Recognising a Charged Loop and Its Hydrophobic Neighbours on Spt4

A site that mixes charged and nonpolar groups asks a binder to supply counter-charges and close hydrophobic contact within one footprint. This site, on transcription elongation factor Spt4 from a Thermoprotei archaeon, combines an arginine-rich N-terminal loop with aromatic and aliphatic side chains on nearby strands. The binder is an antibody Fv, numbered sequentially along each chain. All structures and binding outcomes are computed predictions, with none measured at the bench.

Target sequence: MPRREPLSSFLACRRCKALFSVPQKSEEPIRCPYCGSTDVSDDWEGLVIIADVNSLIAQRLNIKRPGYYAIKVR

Starting antibody: VH: QVQLQETGGGLVQPGGSMKISCVTSGFVFALTLMSWVRQSPGKGLEWVAEIDSFVRGRTTYYAPSVKGRFTVSRDDSQNMVYLQMNNLRAEDTGIYYCAQSGILEDYFQYWGQGTTVTVSS VL: DIVLTQTPLTLPVSPGQRATISCRASQSVTYDGDSYLNWYQQKPGQPPKLLVHAGSNLASGVPARFSGSGSGTDFTLTIHPVEPEDFATYYCQQDYANPLTFGGGTKLEIK

Backbone model:
Amino acid sequence: MPRREPLSSFLACRRCKALFSVPQKSEEPIRCPYCGSTDVSDDWEGLVIIADVNSLIAQRLNIKRPGYYAIKVR
Amino acid sequence: QVQLQETGGGLVQPGGSMKISCVTSGFVFALTLMSWVRQSPGKGLEWVAEIDSFVRGRTTYYAPSVKGRFTVSRDDSQNMVYLQMNNLRAEDTGIYYCAQSGILEDYFQYWGQGTTVTVSS
Amino acid sequence: DIVLTQTPLTLPVSPGQRATISCRASQSVTYDGDSYLNWYQQKPGQPPKLLVHAGSNLASGVPARFSGSGSGTDFTLTIHPVEPEDFATYYCQQDYANPLTFGGGTKLEIK
Repeated sequence: MPRREPLSSFLACRRCKALFSVPQKSEEPIRCPYCGSTDVSDDWEGLVIIADVNSLIAQRLNIKRPGYYAIKVR
Repeated sequence: QVQLQETGGGLVQPGGSMKISCVTSGFVFALTLMSWVRQSPGKGLEWVAEIDSFVRGRTTYYAPSVKGRFTVSRDDSQNMVYLQMNNLRAEDTGIYYCAQSGILEDYFQYWGQGTTVTVSS
Repeated sequence: DIVLTQTPLTLPVSPGQRATISCRASQSVTYDGDSYLNWYQQKPGQPPKLLVHAGSNLASGVPARFSGSGSGTDFTLTIHPVEPEDFATYYCQQDYANPLTFGGGTKLEIK
């Protein structure tokens, strides 16, 4: 088993669609590191990588931070 | 243009402390894994420490030879990574590179020019 | 720790010839068909430069005369034909498991 978690196992935030991983279990709820929401899902599809928040695509999607984003989150 | 520049190296006595820094530009620093790799004639290339992006929890790992003595940290607002080195030993002598992995990859895509740390009496 | 053993330590070749550098891992660095073995070139006074990642994928801007192959524990970097700018030291590196480790290096020298 390779050392870093694969992207396919990331969680998606239902509020902002950001993708992230949780490095270890905690007693606290899992929170999106972008927006703080606890409304997260492991059922997502599609990937957009936003490197430049000033790009046309980032502005149209109202994305304020660089990151990995799911197109669809269930 | 990707740039990485290490600073802060120099001469330090055994048992001493030193903090080195790496300033970066030209890539999405906040989403990348950053690492310190050192090189010496006796030990070749040796991975020292890493700190992951905030999307992976800013997780840190250390080589056994430095664990407990070295601390890696990052400042995403300034695009900087740091290495605090305590209780330095002669075998810590070498050139210290900061290295950037790709967004989804672990290999070292870009390297700085290095800063030399010399631990000598 | 995964130990990477490179052979030979020094490889004399003439420009135009083929150079073959071996890296052997103490345990498999291949998982689910993906290899976690990289190659770097280093010239004196410079940091390492990525040549190959994931066993066989050339990094951007690396000439096609470089190739990586192998899987599991046995990997090879091949340079054909060797050009004058290729005389340097070559390192393999695994990113399968912590701690990350490098091979001891192979110095490609003019014959």

At the outset, acidic heavy-chain residues face target R3 and R4, light-chain tyrosines cover target M1 and P2, and the heavy-chain loops reach target F20, Y34 and Y68. Each design modifies the current lead, initially this antibody.

Design 1. With heavy-chain D52R + E105D, predicted affinity for the target falls. D52, in CDR-H2, forms a salt bridge with target R4, whereas arginine puts positive charge beside target R3. In CDR-H3, D105 loses the backbone hydrogen bond that E105 makes to target R4. Charge reversal is the likelier culprit, although the substitutions are not separated.

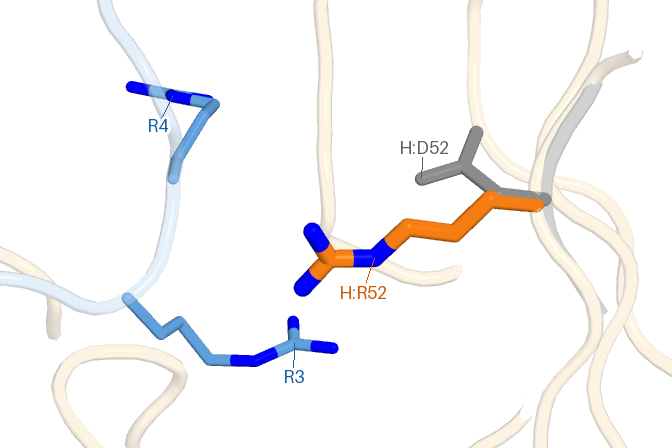
Heavy-chain D52R near target R3 and R4, with the old side chain gray, the new one orange and target residues blue. Here and below, any dashes link polar atoms that lie close in one sampled model; the text goes by what most predictions agree on, which may be fewer bonds.

Design 2. Against the current lead, heavy-chain L33Y likely loses in predicted binding. This CDR-H1 position keeps its contact with target R4 and adds a hydrogen bond to it. However, heavy-chain E105 loses its own bond to that arginine, and heavy-chain V55 leaves target F20 and Y34 for Y68. The larger ring may disturb more than it contributes.

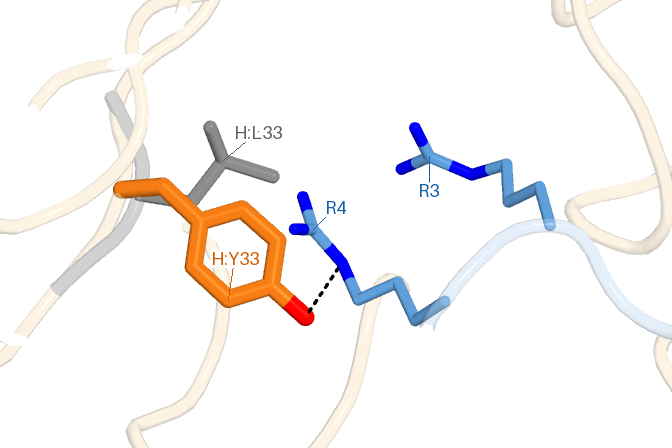
Heavy-chain L33Y with target R3 and R4.

Design 3. With heavy-chain R56N + light-chain Y31R in place, the binder is expected to bind far worse. Heavy-chain R56 lies against target R4 and F10 and hydrogen-bonds to the target E5 backbone, while light-chain Y31 covers target M1 and P2. The variant has no reliable modelled pose. Asparagine may lack the reach, and the incoming arginine may be repelled by the basic loop.

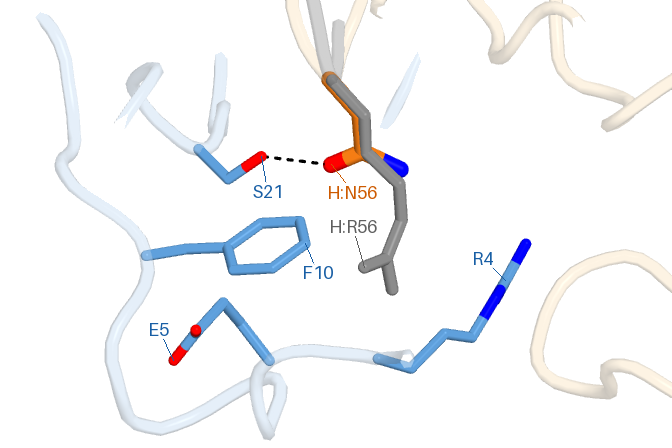
Heavy-chain R56N with target R4, E5, F10 and S21.

Design 4. The heavy-chain L31M + F54R variant is predicted to bind far worse. In the lead, L31 of CDR-H1 rests on target P66, G67 and Y68, and F54 of CDR-H2 meets target P33, Y34 and R65. No dependable complex emerges, so any explanation is tentative, but trading an aromatic ring for a cation beside target R65 looks costly.

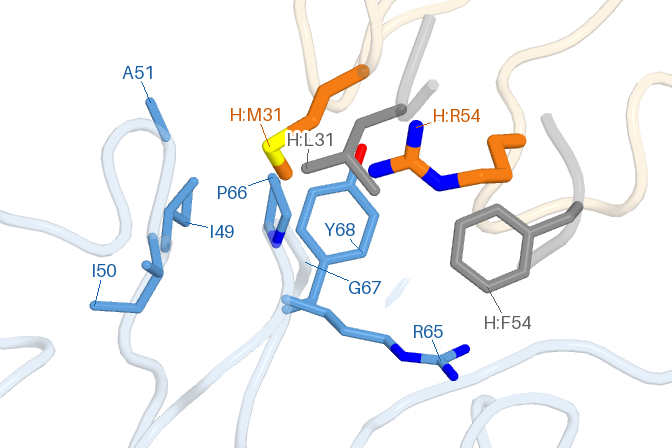
Heavy-chain L31M + F54R with target I49 to A51 and R65 to Y68.

Design 5. Given heavy-chain V55P + L104I, the binder is predicted to bind better. Position 55 keeps its main-chain hydrogen bond with target S21, while its side-chain contact moves from target F20 and Y34 to Y68. Position 104 leaves target Y68 for L7 and gains a backbone hydrogen bond to target R4. Proline may steady CDR-H2, where heavy-chain R56 now also bonds to target S21. This becomes the current lead.

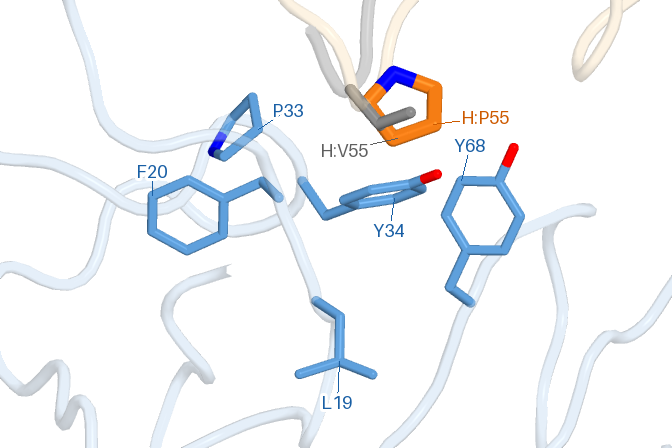
Heavy-chain V55P with target L19, F20, P33, Y34 and Y68.

Design 6. With light-chain Y96F + L100F, both in CDR-L3, computed affinity drops. F96 still touches target M1 and P2, but the hydrogen bond to the M1 backbone and the main-chain bond with target R3 disappear. F100 contacts target R3 much as leucine does. The missing tyrosine hydroxyl is a plausible cause.

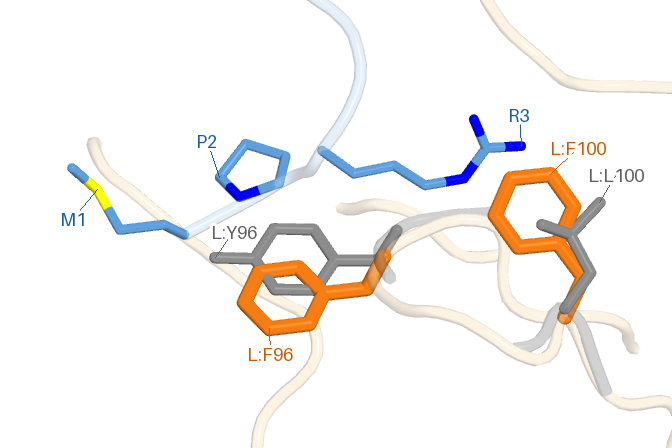
Light-chain Y96F + L100F with target M1, P2 and R3.

Design 7. Compared with the current lead, heavy-chain P55A + light-chain Y36G is predicted to lose on binding. Alanine preserves the proline's contacts with target S21 and Y68. Glycine, in CDR-L1, gives up the tyrosine's contact with target P2, and light-chain Y96 releases target M1. A looser hold on the N-terminus, more flexible loops, or both may be responsible.

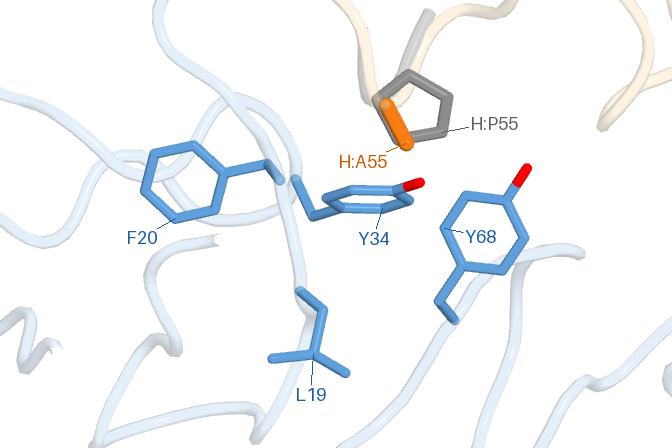
Heavy-chain P55A with target L19, F20, Y34 and Y68.

Design 8. Carrying light-chain Y36L + L100S, the binder plausibly binds worse in the model. The smaller side chains still reach target P2 and R3, respectively. However, heavy-chain D106 loses its salt bridge to target R3, and light-chain Y96 slips off target P2. The original bulk may help position this loop for neighbouring residues.

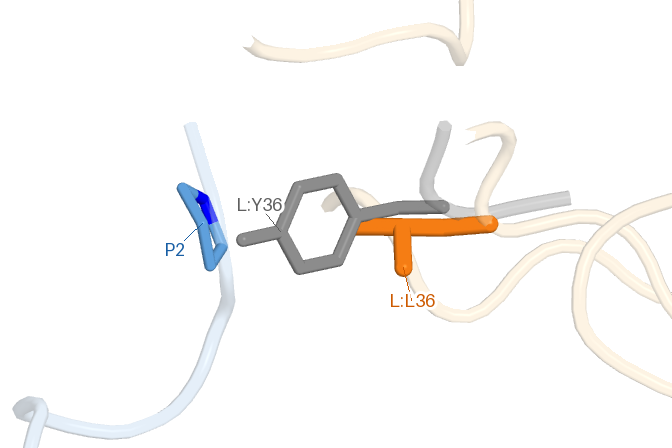
Light-chain Y36L with target P2.

Design 9. The heavy-chain R56I + I103L variant is expected to bind far worse, and its pose is uncertain. In the lead, I103 of CDR-H3 touches target I49 and Y68, while R56 spans target R4, E5, F10 and S21. Isoleucine cannot reproduce arginine's length or side-chain hydrogen bonding. As in design 3, R56 seems valuable despite the like charge nearby, though neither design isolates it.

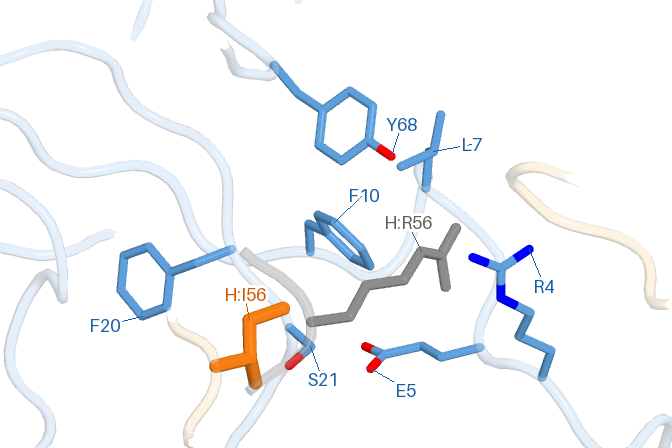
Heavy-chain R56I, laid onto the earlier design's pose, with target R4, E5, L7, F10, F20, S21 and Y68.

Design 10. If the binder receives heavy-chain T32H + light-chain A97S, its predicted binding is about the same. Heavy-chain position 32 makes no lasting target contact with either side chain, and light-chain position 97 only grazes target R3. Such peripheral positions seem to offer little leverage, and neither substitution is kept.

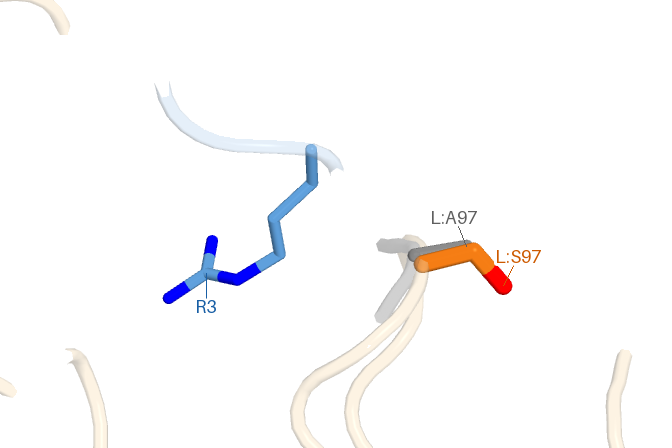
Light-chain A97S with target R3.

Design 11. With heavy-chain L31D + I104T, predicted affinity falls steeply. D31 retains target Y68 but abandons target P66 and G67. T104 still meets target L7 but loses its backbone bond to target R4, although adjacent CDR-H3 residues gain such bonds. Polar groups are probably poor replacements against these largely nonpolar surfaces.

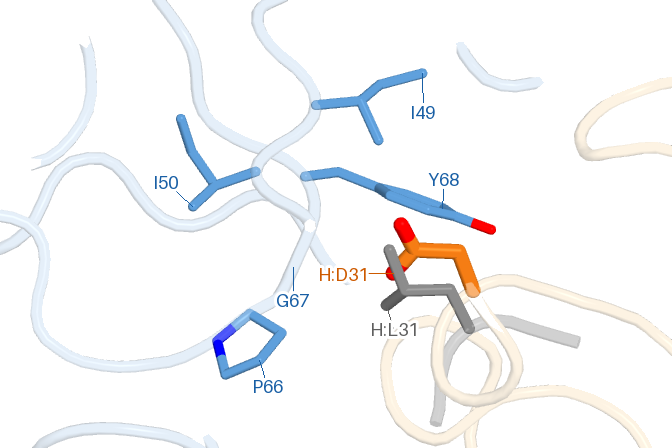
Heavy-chain L31D with target I49, I50, P66, G67 and Y68.

Design 12. Against the current lead, heavy-chain V28T + light-chain Y31W likely wins in predicted binding. Threonine touches target A51 as valine does, and tryptophan covers target M1 and P2 as tyrosine does. The unchanged contacts do not explain the gain, though the broader indole may cover the N-terminus more fully. Both substitutions pass into the new lead.

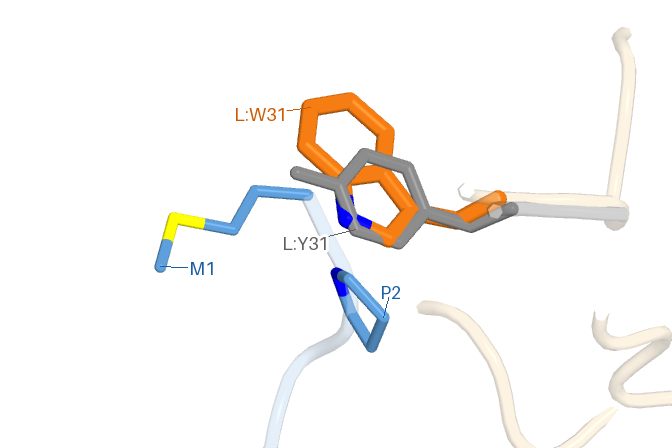
Light-chain Y31W with target M1 and P2.

Design 13. With heavy-chain E50I + light-chain Y96F in place, weaker binding is expected. Isoleucine, in CDR-H2, forfeits the glutamate's salt bridge and scarcely reaches target R3. Light-chain F96 keeps its nonpolar contacts and, this time, its main-chain bond with target R3, but again loses the bond to the target M1 backbone. Either polar loss could account for the decline.

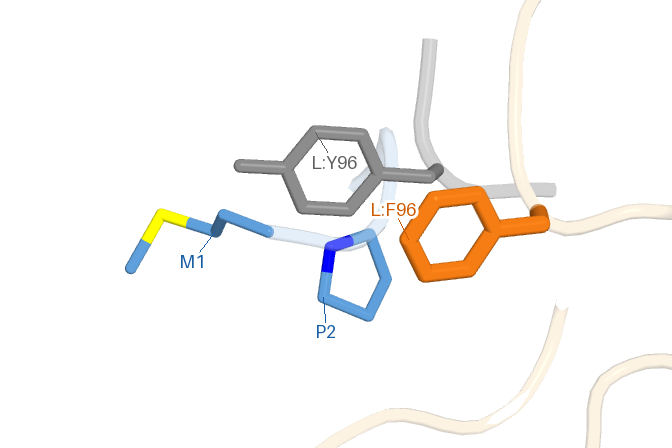
Light-chain Y96F with target M1 and P2.

Design 14. The heavy-chain P55V variant is modelled to bind worse. Valine returns from target Y68 to F20 and Y34, keeping the bond with target S21. Meanwhile heavy-chain T28 leaves target A51 and heavy-chain I103 leaves target I49. This lone reversion supports a contribution from proline in design 5, perhaps through the shape it gives the loop.

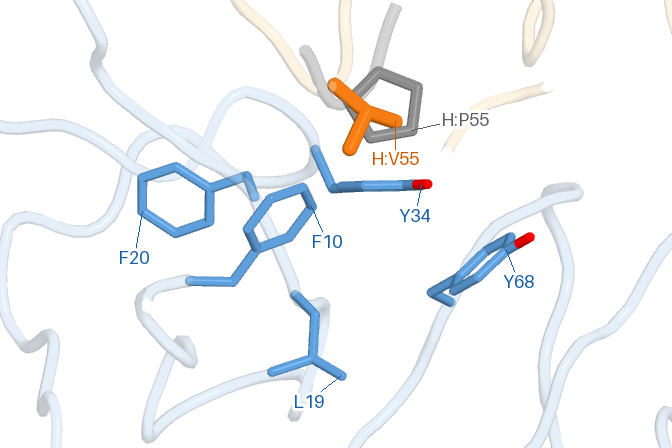
Heavy-chain P55V with target F10, L19, F20, Y34 and Y68.

Design 15. Given heavy-chain S53E, the binder is predicted to bind better. Serine at this CDR-H2 position has no stable target contact. Glutamate forms a salt bridge with target R4 and both hydrogen-bonds to and lies against target Y68, which exchanges heavy-chain I103 for I104 as a partner. The longer acidic side chain apparently links the basic loop to the aromatic patch. It is carried forward.

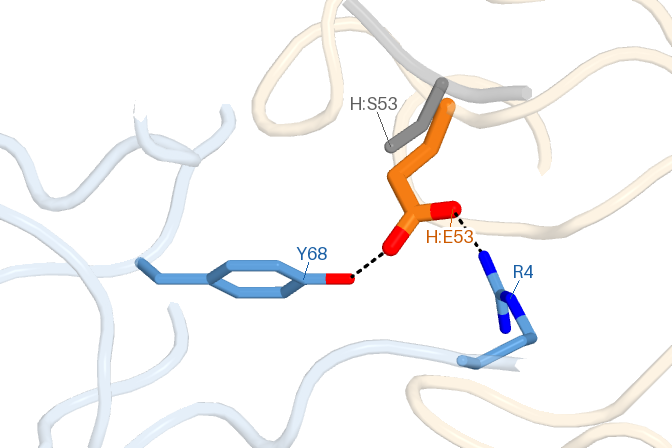
Heavy-chain S53E with target R4 and Y68.

Design 16. With heavy-chain L31S + D106L, computed affinity drops sharply, and no trustworthy pose remains. In the lead, L31 covers target P66 to Y68, and D106 of CDR-H3 forms salt bridges with target R3 and R4. Serine offers less nonpolar surface and leucine no counter-charge, so both parts of the site probably suffer.

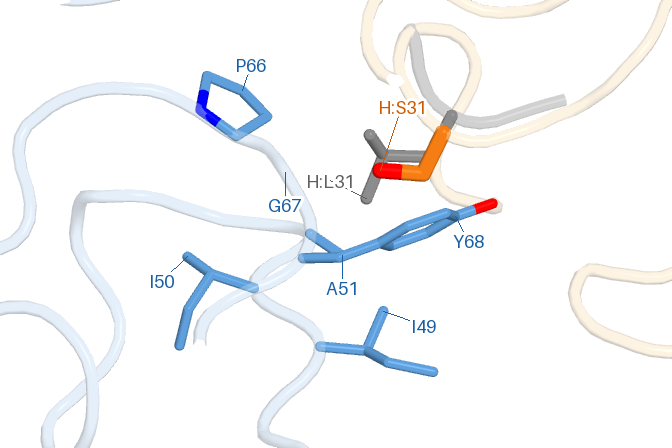
Heavy-chain L31S with target I49 to A51 and P66 to Y68.

The best antibody overall is design 15, carrying heavy-chain V28T + S53E + V55P + L104I and light-chain Y31W. Its interface is modelled with confidence, and its predicted binding is far better than that of the starting antibody.

Final antibody: VH: QVQLQETGGGLVQPGGSMKISCVTSGFTFALTLMSWVRQSPGKGLEWVAEIDEFPRGRTTYYAPSVKGRFTVSRDDSQNMVYLQMNNLRAEDTGIYYCAQSGIIEDYFQYWGQGTTVTVSS VL: DIVLTQTPLTLPVSPGQRATISCRASQSVTWDGDSYLNWYQQKPGQPPKLLVHAGSNLASGVPARFSGSGSGTDFTLTIHPVEPEDFATYYCQQDYANPLTFGGGTKLEIK

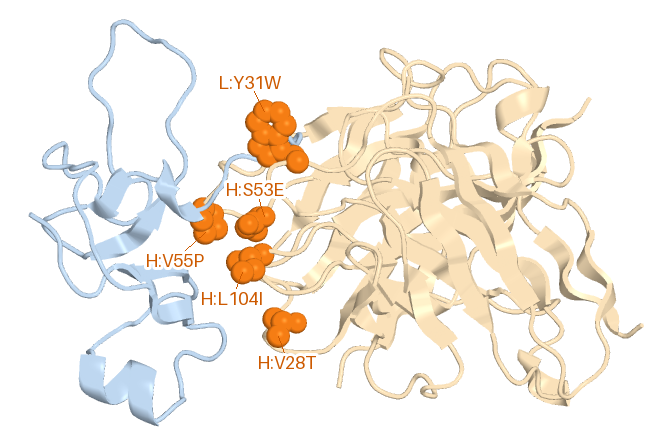
The final complex, with the target pale blue, the binder pale orange and side chains that differ from the start as orange spheres.

For this target, the predictions favour carboxylates around R3 and R4, supplied by heavy-chain E50, D52, E53 and D106. They favour aromatic cover for target M1 and P2 from light-chain W31, Y36 and Y96, with the Y96 hydroxyl retained, and light-chain L100 beside target R3. On the rest of the site they favour nonpolar heavy-chain residues: L31 against target P66 to Y68, F54 against target P33 and Y34, P55 against target Y68, and isoleucines at 103 and 104 near target I49. Heavy-chain R56 appears worth keeping for its reach and hydrogen bonding.

The predictions disfavour removing or reversing the acidic charges, introducing cations beside target arginines, putting polar side chains on the nonpolar patches, shrinking the light-chain cover, and enlarging heavy-chain L33 to tyrosine. Most of these lessons rest on paired substitutions, so the clearest support is for heavy-chain E53, P55 and L33, each tested alone.